Substitutions in a minibinder against a restriction endonuclease

The target was a restriction endonuclease: MDQAMKYSLTEDDLYQHIFDSKIFSNWHYYAYHFNYRLRGSDHPFAQSIVNACIDCDKKLPDFAKEFIDAIASISGREKYEPHYEQLLQRISELHVIHKLLTYEWPFEAVFQWEPTTQKSKKNPELNIKGGSKTFGIEVKAPSLLSHIKIRQSNPTQLSARNFTNDEIEQLPDTEKGITYPRDNPLKDFLISAESKFRPFKEENPEFSGVLVVVWDDFIYEPISALLHEKSGLFTQNSFDPDKNTFPNVDGVVLIRHLHQLMRAAGDKPFVDSCRHPLDYGRDGEYPPKAFMAHRGLV

The starting binder was: MRYKLLDLEQEDGRVKITVKDEDGNIRTVEADEDSPEADAILNNQYADGEISEETAEIIISVANALSGYDYKLPKS

Structure prediction before any mutation:
Amino acid sequence: MDQAMKYSLTEDDLYQHIFDSKIFSNWHYYAYHFNYRLRGSDHPFAQSIVNACIDCDKKLPDFAKEFIDAIASISGREKYEPHYEQLLQRISELHVIHKLLTYEWPFEAVFQWEPTTQKSKKNPELNIKGGSKTFGIEVKAPSLLSHIKIRQSNPTQLSARNFTNDEIEQLPDTEKGITYPRDNPLKDFLISAESKFRPFKEENPEFSGVLVVVWDDFIYEPISALLHEKSGLFTQNSFDPDKNTFPNVDGVVLIRHLHQLMRAAGDKPFVDSCRHPLDYGRDGEYPPKAFMAHRGLV
Amino acid sequence: MRYKLLDLEQEDGRVKITVKDEDGNIRTVEADEDSPEADAILNNQYADGEISEETAEIIISVANALSGYDYKLPKS
Repeated sequence: MDQAMKYSLTEDDLYQHIFDSKIFSNWHYYAYHFNYRLRGSDHPFAQSIVNACIDCDKKLPDFAKEFIDAIASISGREKYEPHYEQLLQRISELHVIHKLLTYEWPFEAVFQWEPTTQKSKKNPELNIKGGSKTFGIEVKAPSLLSHIKIRQSNPTQLSARNFTNDEIEQLPDTEKGITYPRDNPLKDFLISAESKFRPFKEENPEFSGVLVVVWDDFIYEPISALLHEKSGLFTQNSFDPDKNTFPNVDGVVLIRHLHQLMRAAGDKPFVDSCRHPLDYGRDGEYPPKAFMAHRGLV
Repeated sequence: MRYKLLDLEQEDGRVKITVKDEDGNIRTVEADEDSPEADAILNNQYADGEISEETAEIIISVANALSGYDYKLPKS
């Protein structure tokens, strides 16, 4: 009975879409991984992407093919190194969306991927509605490969900013051998999220904005950048020279997972026994640690 | 209990965390990186500003969704 059957996106349908995409017509970092299917097997990283996309598609019609087209567009005639980290950002977004869509919320959740307002095309990654509440999720991930290169050239890596802005200005610009913490990227993520949440909060006072940052194994770096009493972005002593307060970012959730995504993409084993890096809860796989900071009483 | 982060040092798989509790007492915890002791302290910190308990529960739910942990709001 035609009306009683709903077409569901199958794994084969999605792989066919991938084979027809720019992933295979251009130079693309992930062509290697998806090519395993054409040779009669499945690469774990590719399969994790496919599985996550199919799961998301059950809740967000057309998500899987649109997401594949988005990552396929991160390609060109030849290899271009910035595409590598742009793709990791997109995979970090997929990971977060996948976990949020498959989570058993204590309310009937309604999801909107890349929502818009009448006033702005700037948007969070995902809105979640439950009852009268709406909350927006923005997803960010730092540049990891370029930071590893900087760490490798320096004997000293600071995990926290321990200096005031005045003390920082007095340091020689040419000081060698010190890798400073990635606190400016976190500031930039907050600025970006603030601007994306503002129109939604203006339209709906019951809107809450949550920034999710997919960070690597050096997780105490962003924790300090947010919360350290002498310099933290969420404190009165913020290192930000403009002293932004980010009123439309209600909280930050940091997840310690980017290094696992990078290892999976690079054919490196996980730190623990994980076969599905985008779905680590499925077979008793190691879940990432989450840390949160939210605004509270001072 | 929620904590204000005063200092955080990380080296050689160890972490040293100094916090101030709501009563004003300063506590220092030295533990293995990723230990339950370190996690318990770090996930009960305050930031400047104020949000409702309902909003805090949303943030905690997002963390639970992404980690598979069952974090709870203190006194909720």

Nothing was measured in a laboratory; all structures and outcomes were computed predictions.

1. The first variant made L5→I + A38→M + D39→L + I59→M in the starting design, the initial parent. Binder L5 had touched target L227 and H228, A38 had grazed target Y220, D39 had formed a salt bridge with target K289, and I59 had rested against target M292 and H294. With these substitutions in place, predicted binding fell sharply. No reliable complex emerged, so contacts could not explain the loss, although leucine could not have kept the salt bridge.

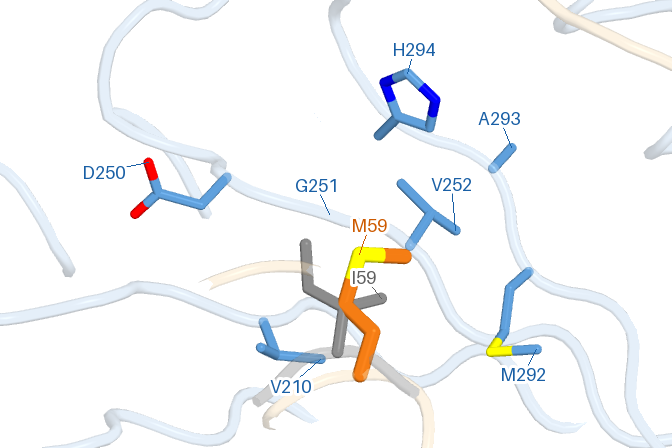
Binder I59→M near target D250, M292 and H294, with the old side chain gray, the new one orange and target residues blue. Here and below, any dashes link polar atoms that lie close in one sampled model; the discussion ignores those that don't recur across predictions.

2. Next came Q45→L + I58→L + S61→E + A63→L. Binder loop residue Q45 had touched target L227; in the second helix, I58 had met target K133 and F135, S61 target W105, and A63 target V253 and M292. The result was a predicted improvement on the parent, which this variant replaced. L45 kept its partner, L58 added target F107, E61 hydrogen-bonded to target Y103, and L63 lay along target A290, F291 and M292. Fuller packing against these largely nonpolar residues probably helped, but no substitution was tested alone.

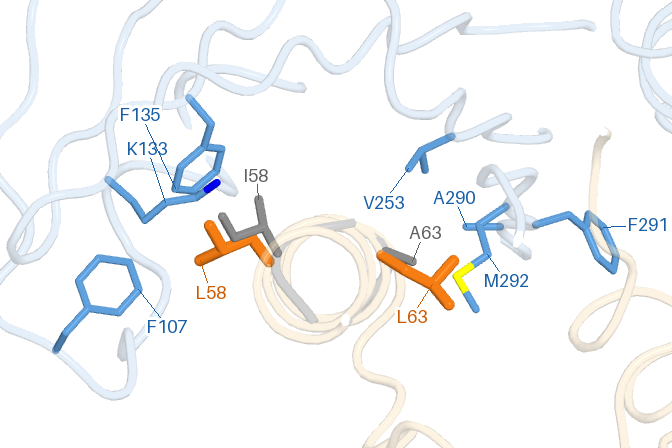
Binder A63→L and I58→L with target F107, F135, F291 and M292.

3. This variant carried K20→P + D39→V + G49→Q + A65→S. Binder K20 had brushed target E229, D39 had paired with target K289, loop residue G49 had bonded backbone to backbone with target G296, and A65 had touched target Y103. By the model's reckoning, it was a far weaker binder than the parent. Q49 added hydrogen bonds to target R295 and S65 kept its contact, but V39 lost the salt bridge. That loss, or proline disrupting the binder's second strand, may have outweighed the gains.

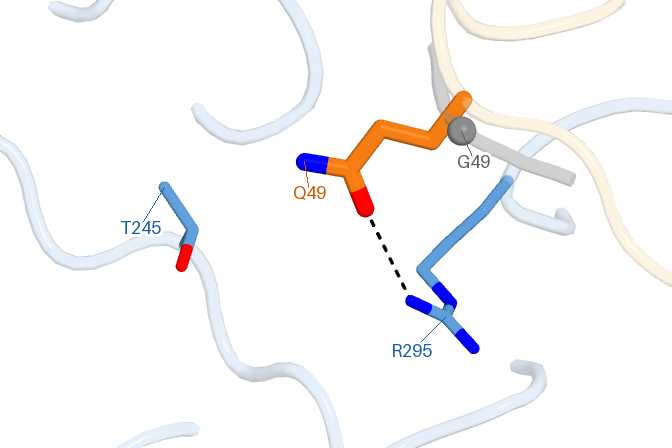
Binder G49→Q with target T245 and R295.

4. R2→Q + L45→P + Y46→K + Y71→L altered the binder's loops. R2 and Y46 had only skimmed the target, whereas L45 had leaned on target L227 and Y71 on target M292. The combination weakened predicted binding. P45 traded its packing for a backbone hydrogen bond to target H294, L71 made no lasting contact, and Q2 and K46 stayed peripheral. Lost nonpolar packing was a plausible cause.

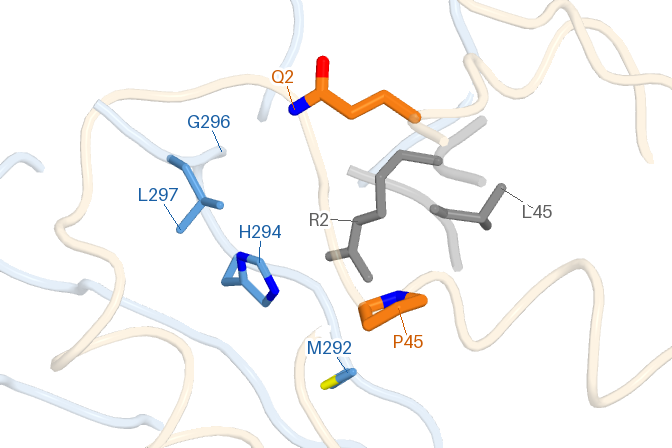
Binder L45→P and R2→Q near target H294, G296 and L297, with the old binder laid onto the new pose.

5. In Q10→N + L42→H + D48→E + E50→L, binder Q10 had touched target F218 and Y220, and first-helix L42 target Y220, I223 and F291. D48 had hydrogen-bonded to target F234, Q236 and R295, and E50 had touched target V298. Judged against the parent, the variant's modelled hold was looser. N10 lost target F218, H42 lost target I223, and E48 merely rested on target Q236, while L50 kept its partner. Glutamate may have been too long for the loop's hydrogen bonds, or histidine too polar for its site.

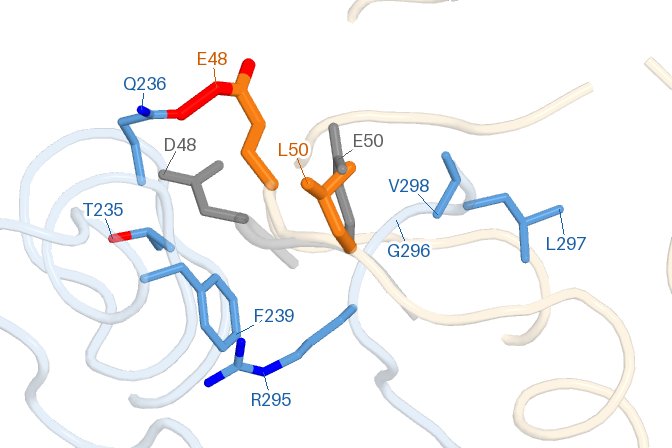
Binder D48→E and E50→L with target Q236, R295 and V298.

6. Q10→E + E50→K + I60→V + Y69→A revisited binder Q10, beside target F218 and Y220, and E50, beside target V298. Binder I60 had touched target M292, and Y69 had bonded to the backbone of target A290. Once these substitutions went ahead, the parent was outperformed in the prediction, and the variant took its place. K50 added a hydrogen bond to the backbone of target L297, E10 and V60 kept target Y220 and M292 respectively, and A69 lost contact. The added bond, or a new salt bridge between binder E33 and target R256, may have helped.

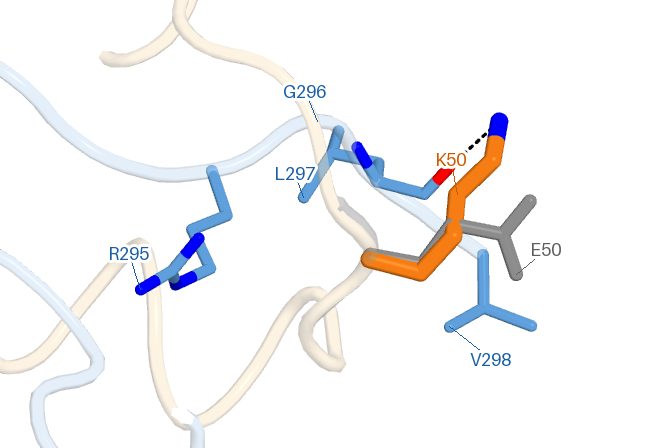
Binder E50→K with target G296, L297 and V298.

7. The next set was L5→F + G49→A + L66→W + S67→D. Binder L5 and G49 had made backbone bonds with target E229 and G296; in the second helix, L66 had nestled among target V96, K99, L100 and V212, and S67 had grazed target A290. With this set in place, computed binding dropped steeply. The binder could not be placed reliably, so crowding by tryptophan remained only a guess.

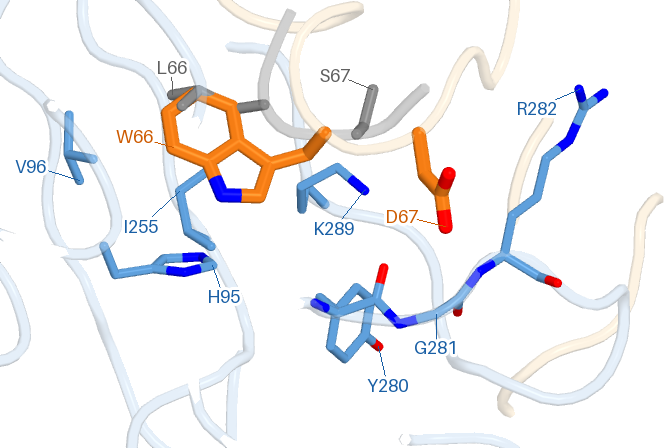
Binder L66→W and S67→D with target V96, I255, Y280 and K289.

8. G49→K + K50→M + I51→K + L66→Q changed the binder loop that had hydrogen-bonded along target G296 to V298, plus the leucine facing target V96 and V212. The outcome was a large predicted regression from the parent. There was no trustworthy pose to interpret, but replacing the well-packed I51 and L66 with polar side chains was a reasonable suspect.

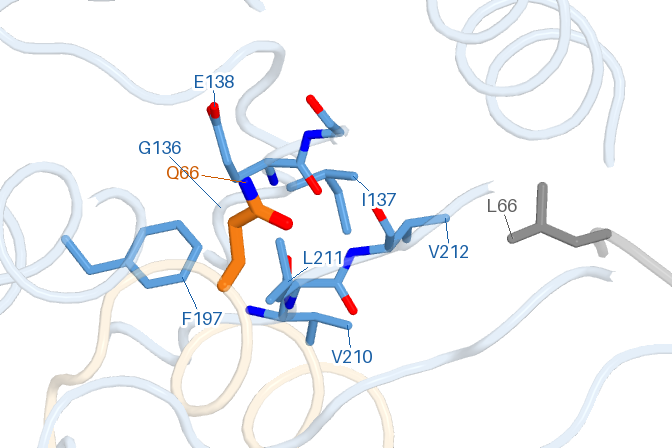
Binder L66→Q near target I137, V210 and V212, with the variant laid onto the parent's pose.

9. Before D34→L + V62→M + L63→F + S67→V, binder D34 had formed a salt bridge with target R256. V62 had touched target F135 and V253, L63 had covered target A290 to M292, and S67 had been marginal. The model rated the variant a weaker binder than the parent. L34 lost the bridge, M62 exchanged target V253 for I137 and V210, F63 kept its partners, and V67 met target A290. The larger side chains may have shifted the second helix, since binder L58 and I59 also lost contacts.

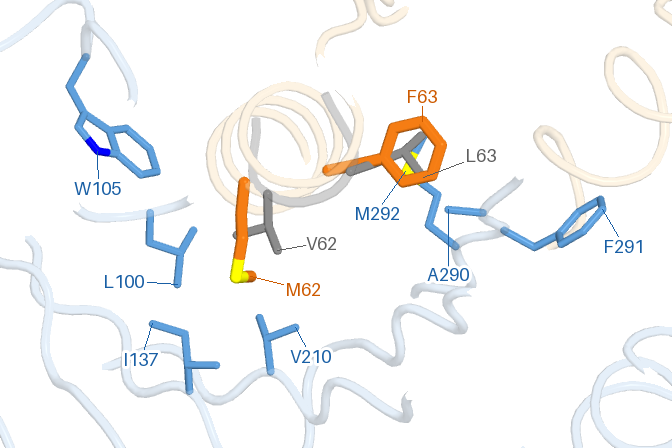
Binder V62→M and L63→F with target I137, V210, F291 and M292.

10. I59→W + A65→Q lay within the binder's second helix, where I59 had touched target D250, M292 and H294, and A65 target Y103. The pair greatly weakened predicted binding. W59 reached target F135, I137 and V210 and bonded to target S208, while Q65 bonded to the backbone of target K99. However, binder T55 lost its own bond to target S208, and D48 and I51 lost some packing, suggesting that the added bulk displaced neighbours.

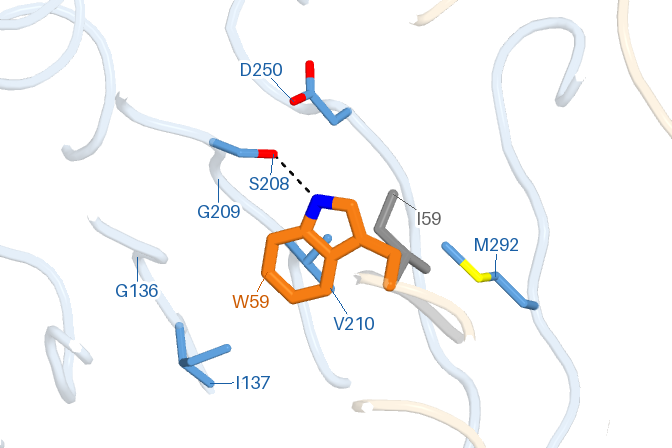
Binder I59→W with target I137, S208, V210 and M292.

11. A40→L + S52→H changed binder A40, a first-helix residue without persistent target contact, and S52, a loop residue skimming target L297 and V298. Compared with the parent, the variant's predicted hold was firmer, and both substitutions were carried forward. Neither new side chain gained contacts, so the cause was unclear. The effect may have been indirect, as binder D7 and L8 in the first strand gained hydrogen bonds to target N162.

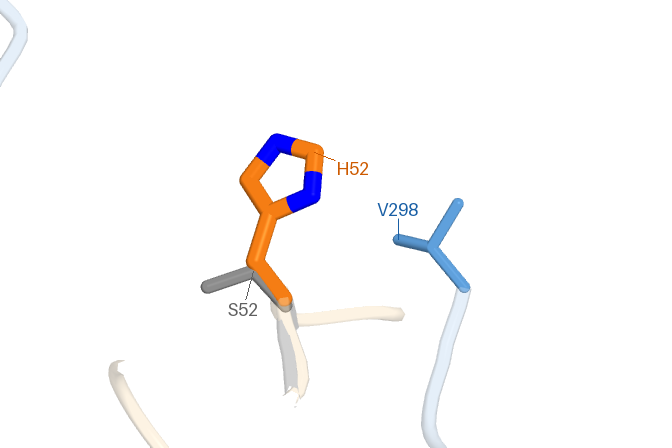
Binder S52→H with target V298.

12. D7→Y + N43→Y + D48→E + L63→I followed. Binder D7 had bonded to target N162, N43 to target M292, and D48 to target F234, Q236 and R295; L63 had lain on target A290 to M292. When these substitutions went in, the parent remained by far the better predicted binder. The pose was too uncertain to show why, though both variants containing D48→E had now fared poorly.

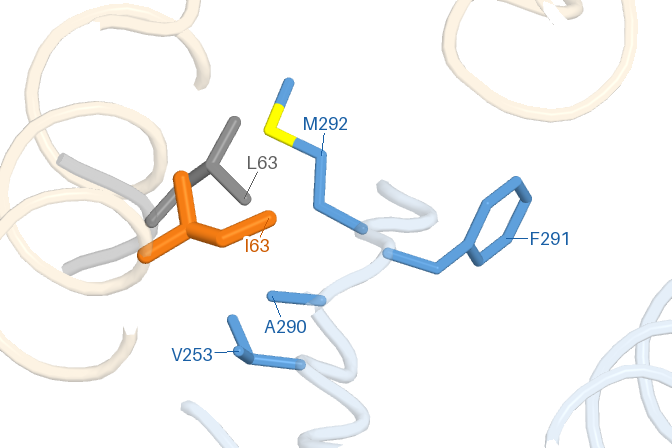
Binder L63→I with target V253, A290, F291 and M292.

13. In E33→G + L45→N + L63→W + L73→F, binder loop residues E33, L45 and L73 had touched target Y220, L227 and H294 respectively, and L63 target A290 to M292. With these in place, expected binding fell a long way. N45 and W63 kept their partners, but G33 lost target Y220 and F73 moved to target L297. The first strand's bonds to target N162 also vanished, so the binder may have been seated less well.

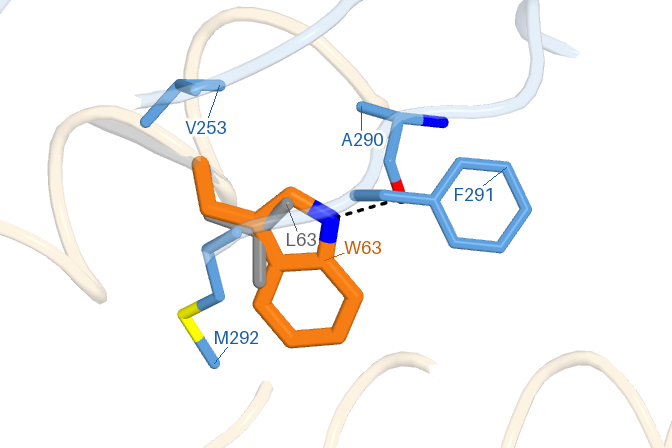
Binder L63→W with target V253, A290, F291 and M292.

14. E53→M + V60→N + E61→M + A65→I ran along the binder's second helix. E53 had brushed target L297, V60 had touched target M292, and E61 and A65 had both met target Y103, E61 with a hydrogen bond. The prediction was a major step back from the parent. M53 and I65 packed more extensively, but M61 lost the hydrogen bond and N60 set a polar amide against target M292. Extra nonpolar contact apparently could not compensate.

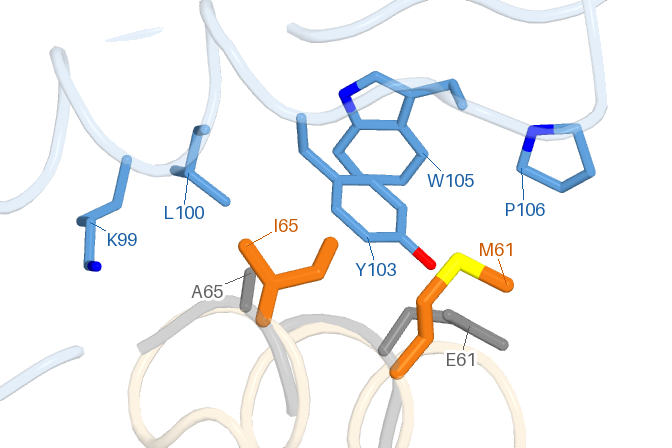
Binder A65→I and E61→M with target K99, L100, Y103 and W105.

15. This variant combined L5→M + E9→F + D34→P + L66→K. Binder L5 had rested on target L227 and H228, E9 and D34 had made only glancing contact, and L66 had sat against target V96, K99 and V212. By the model's estimate, it bound far more weakly than the parent. No dependable structure was available to explain this, although burying a charge among valines would probably have been costly.

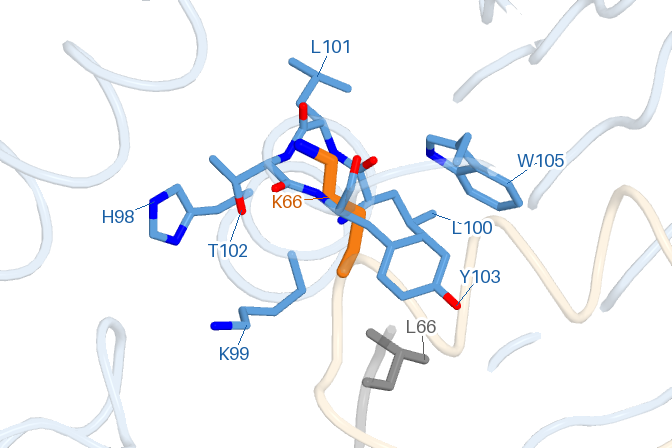
Binder L66→K near target K99, L100 and Y103, with the variant laid onto the parent's pose.

The best design was variant 11, predicted to bind far better than the start. It carried Q45→L + I58→L + S61→E + A63→L, then Q10→E + E50→K + I60→V + Y69→A, and lastly A40→L + S52→H.

Its sequence was: MRYKLLDLEEEDGRVKITVKDEDGNIRTVEADEDSPEADLILNNLYADGKIHEETAELIVEVLNALSGADYKLPKS

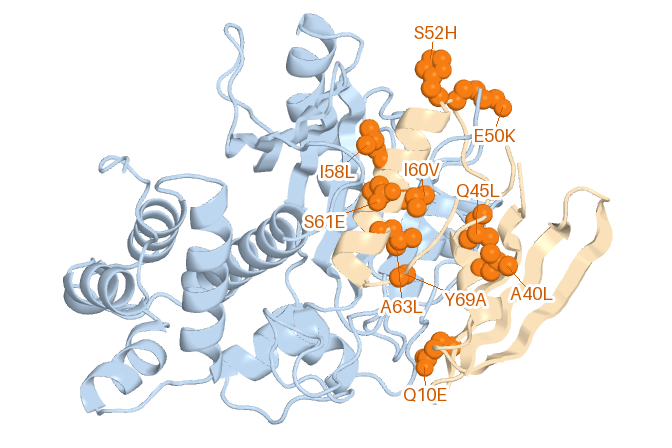
The whole final complex, with the target pale blue, the binder pale orange and side chains that differ from the start as orange spheres.

Because substitutions always came in groups, preferences at single positions remained inferences. In the binder's second helix, the predictions favored medium-sized aliphatic side chains: L58 against target F107 and F135, I59 and L63 against target M292, V62 against target V253, and L66 against target V96 and V212. Beside them, they favored a hydrogen-bonding E61 facing target Y103.

Elsewhere, the favored designs kept binder L5, L8, L42 and L45 as nonpolar cover for target Y220, I223 and L227, and an acidic D39 opposite target K289. In the binder loop, short D48 bonded to target F234 and Q236, while G49 and I51 paired with the target backbone at G296 and V298.

The predictions disfavored variants with aromatic bulk at binder positions 59, 63 or 66, polar residues at 66, no charge at 39, or replacements for D48 or G49. Variants that added contacts while giving up established hydrogen bonds or salt bridges were often predicted to bind worse.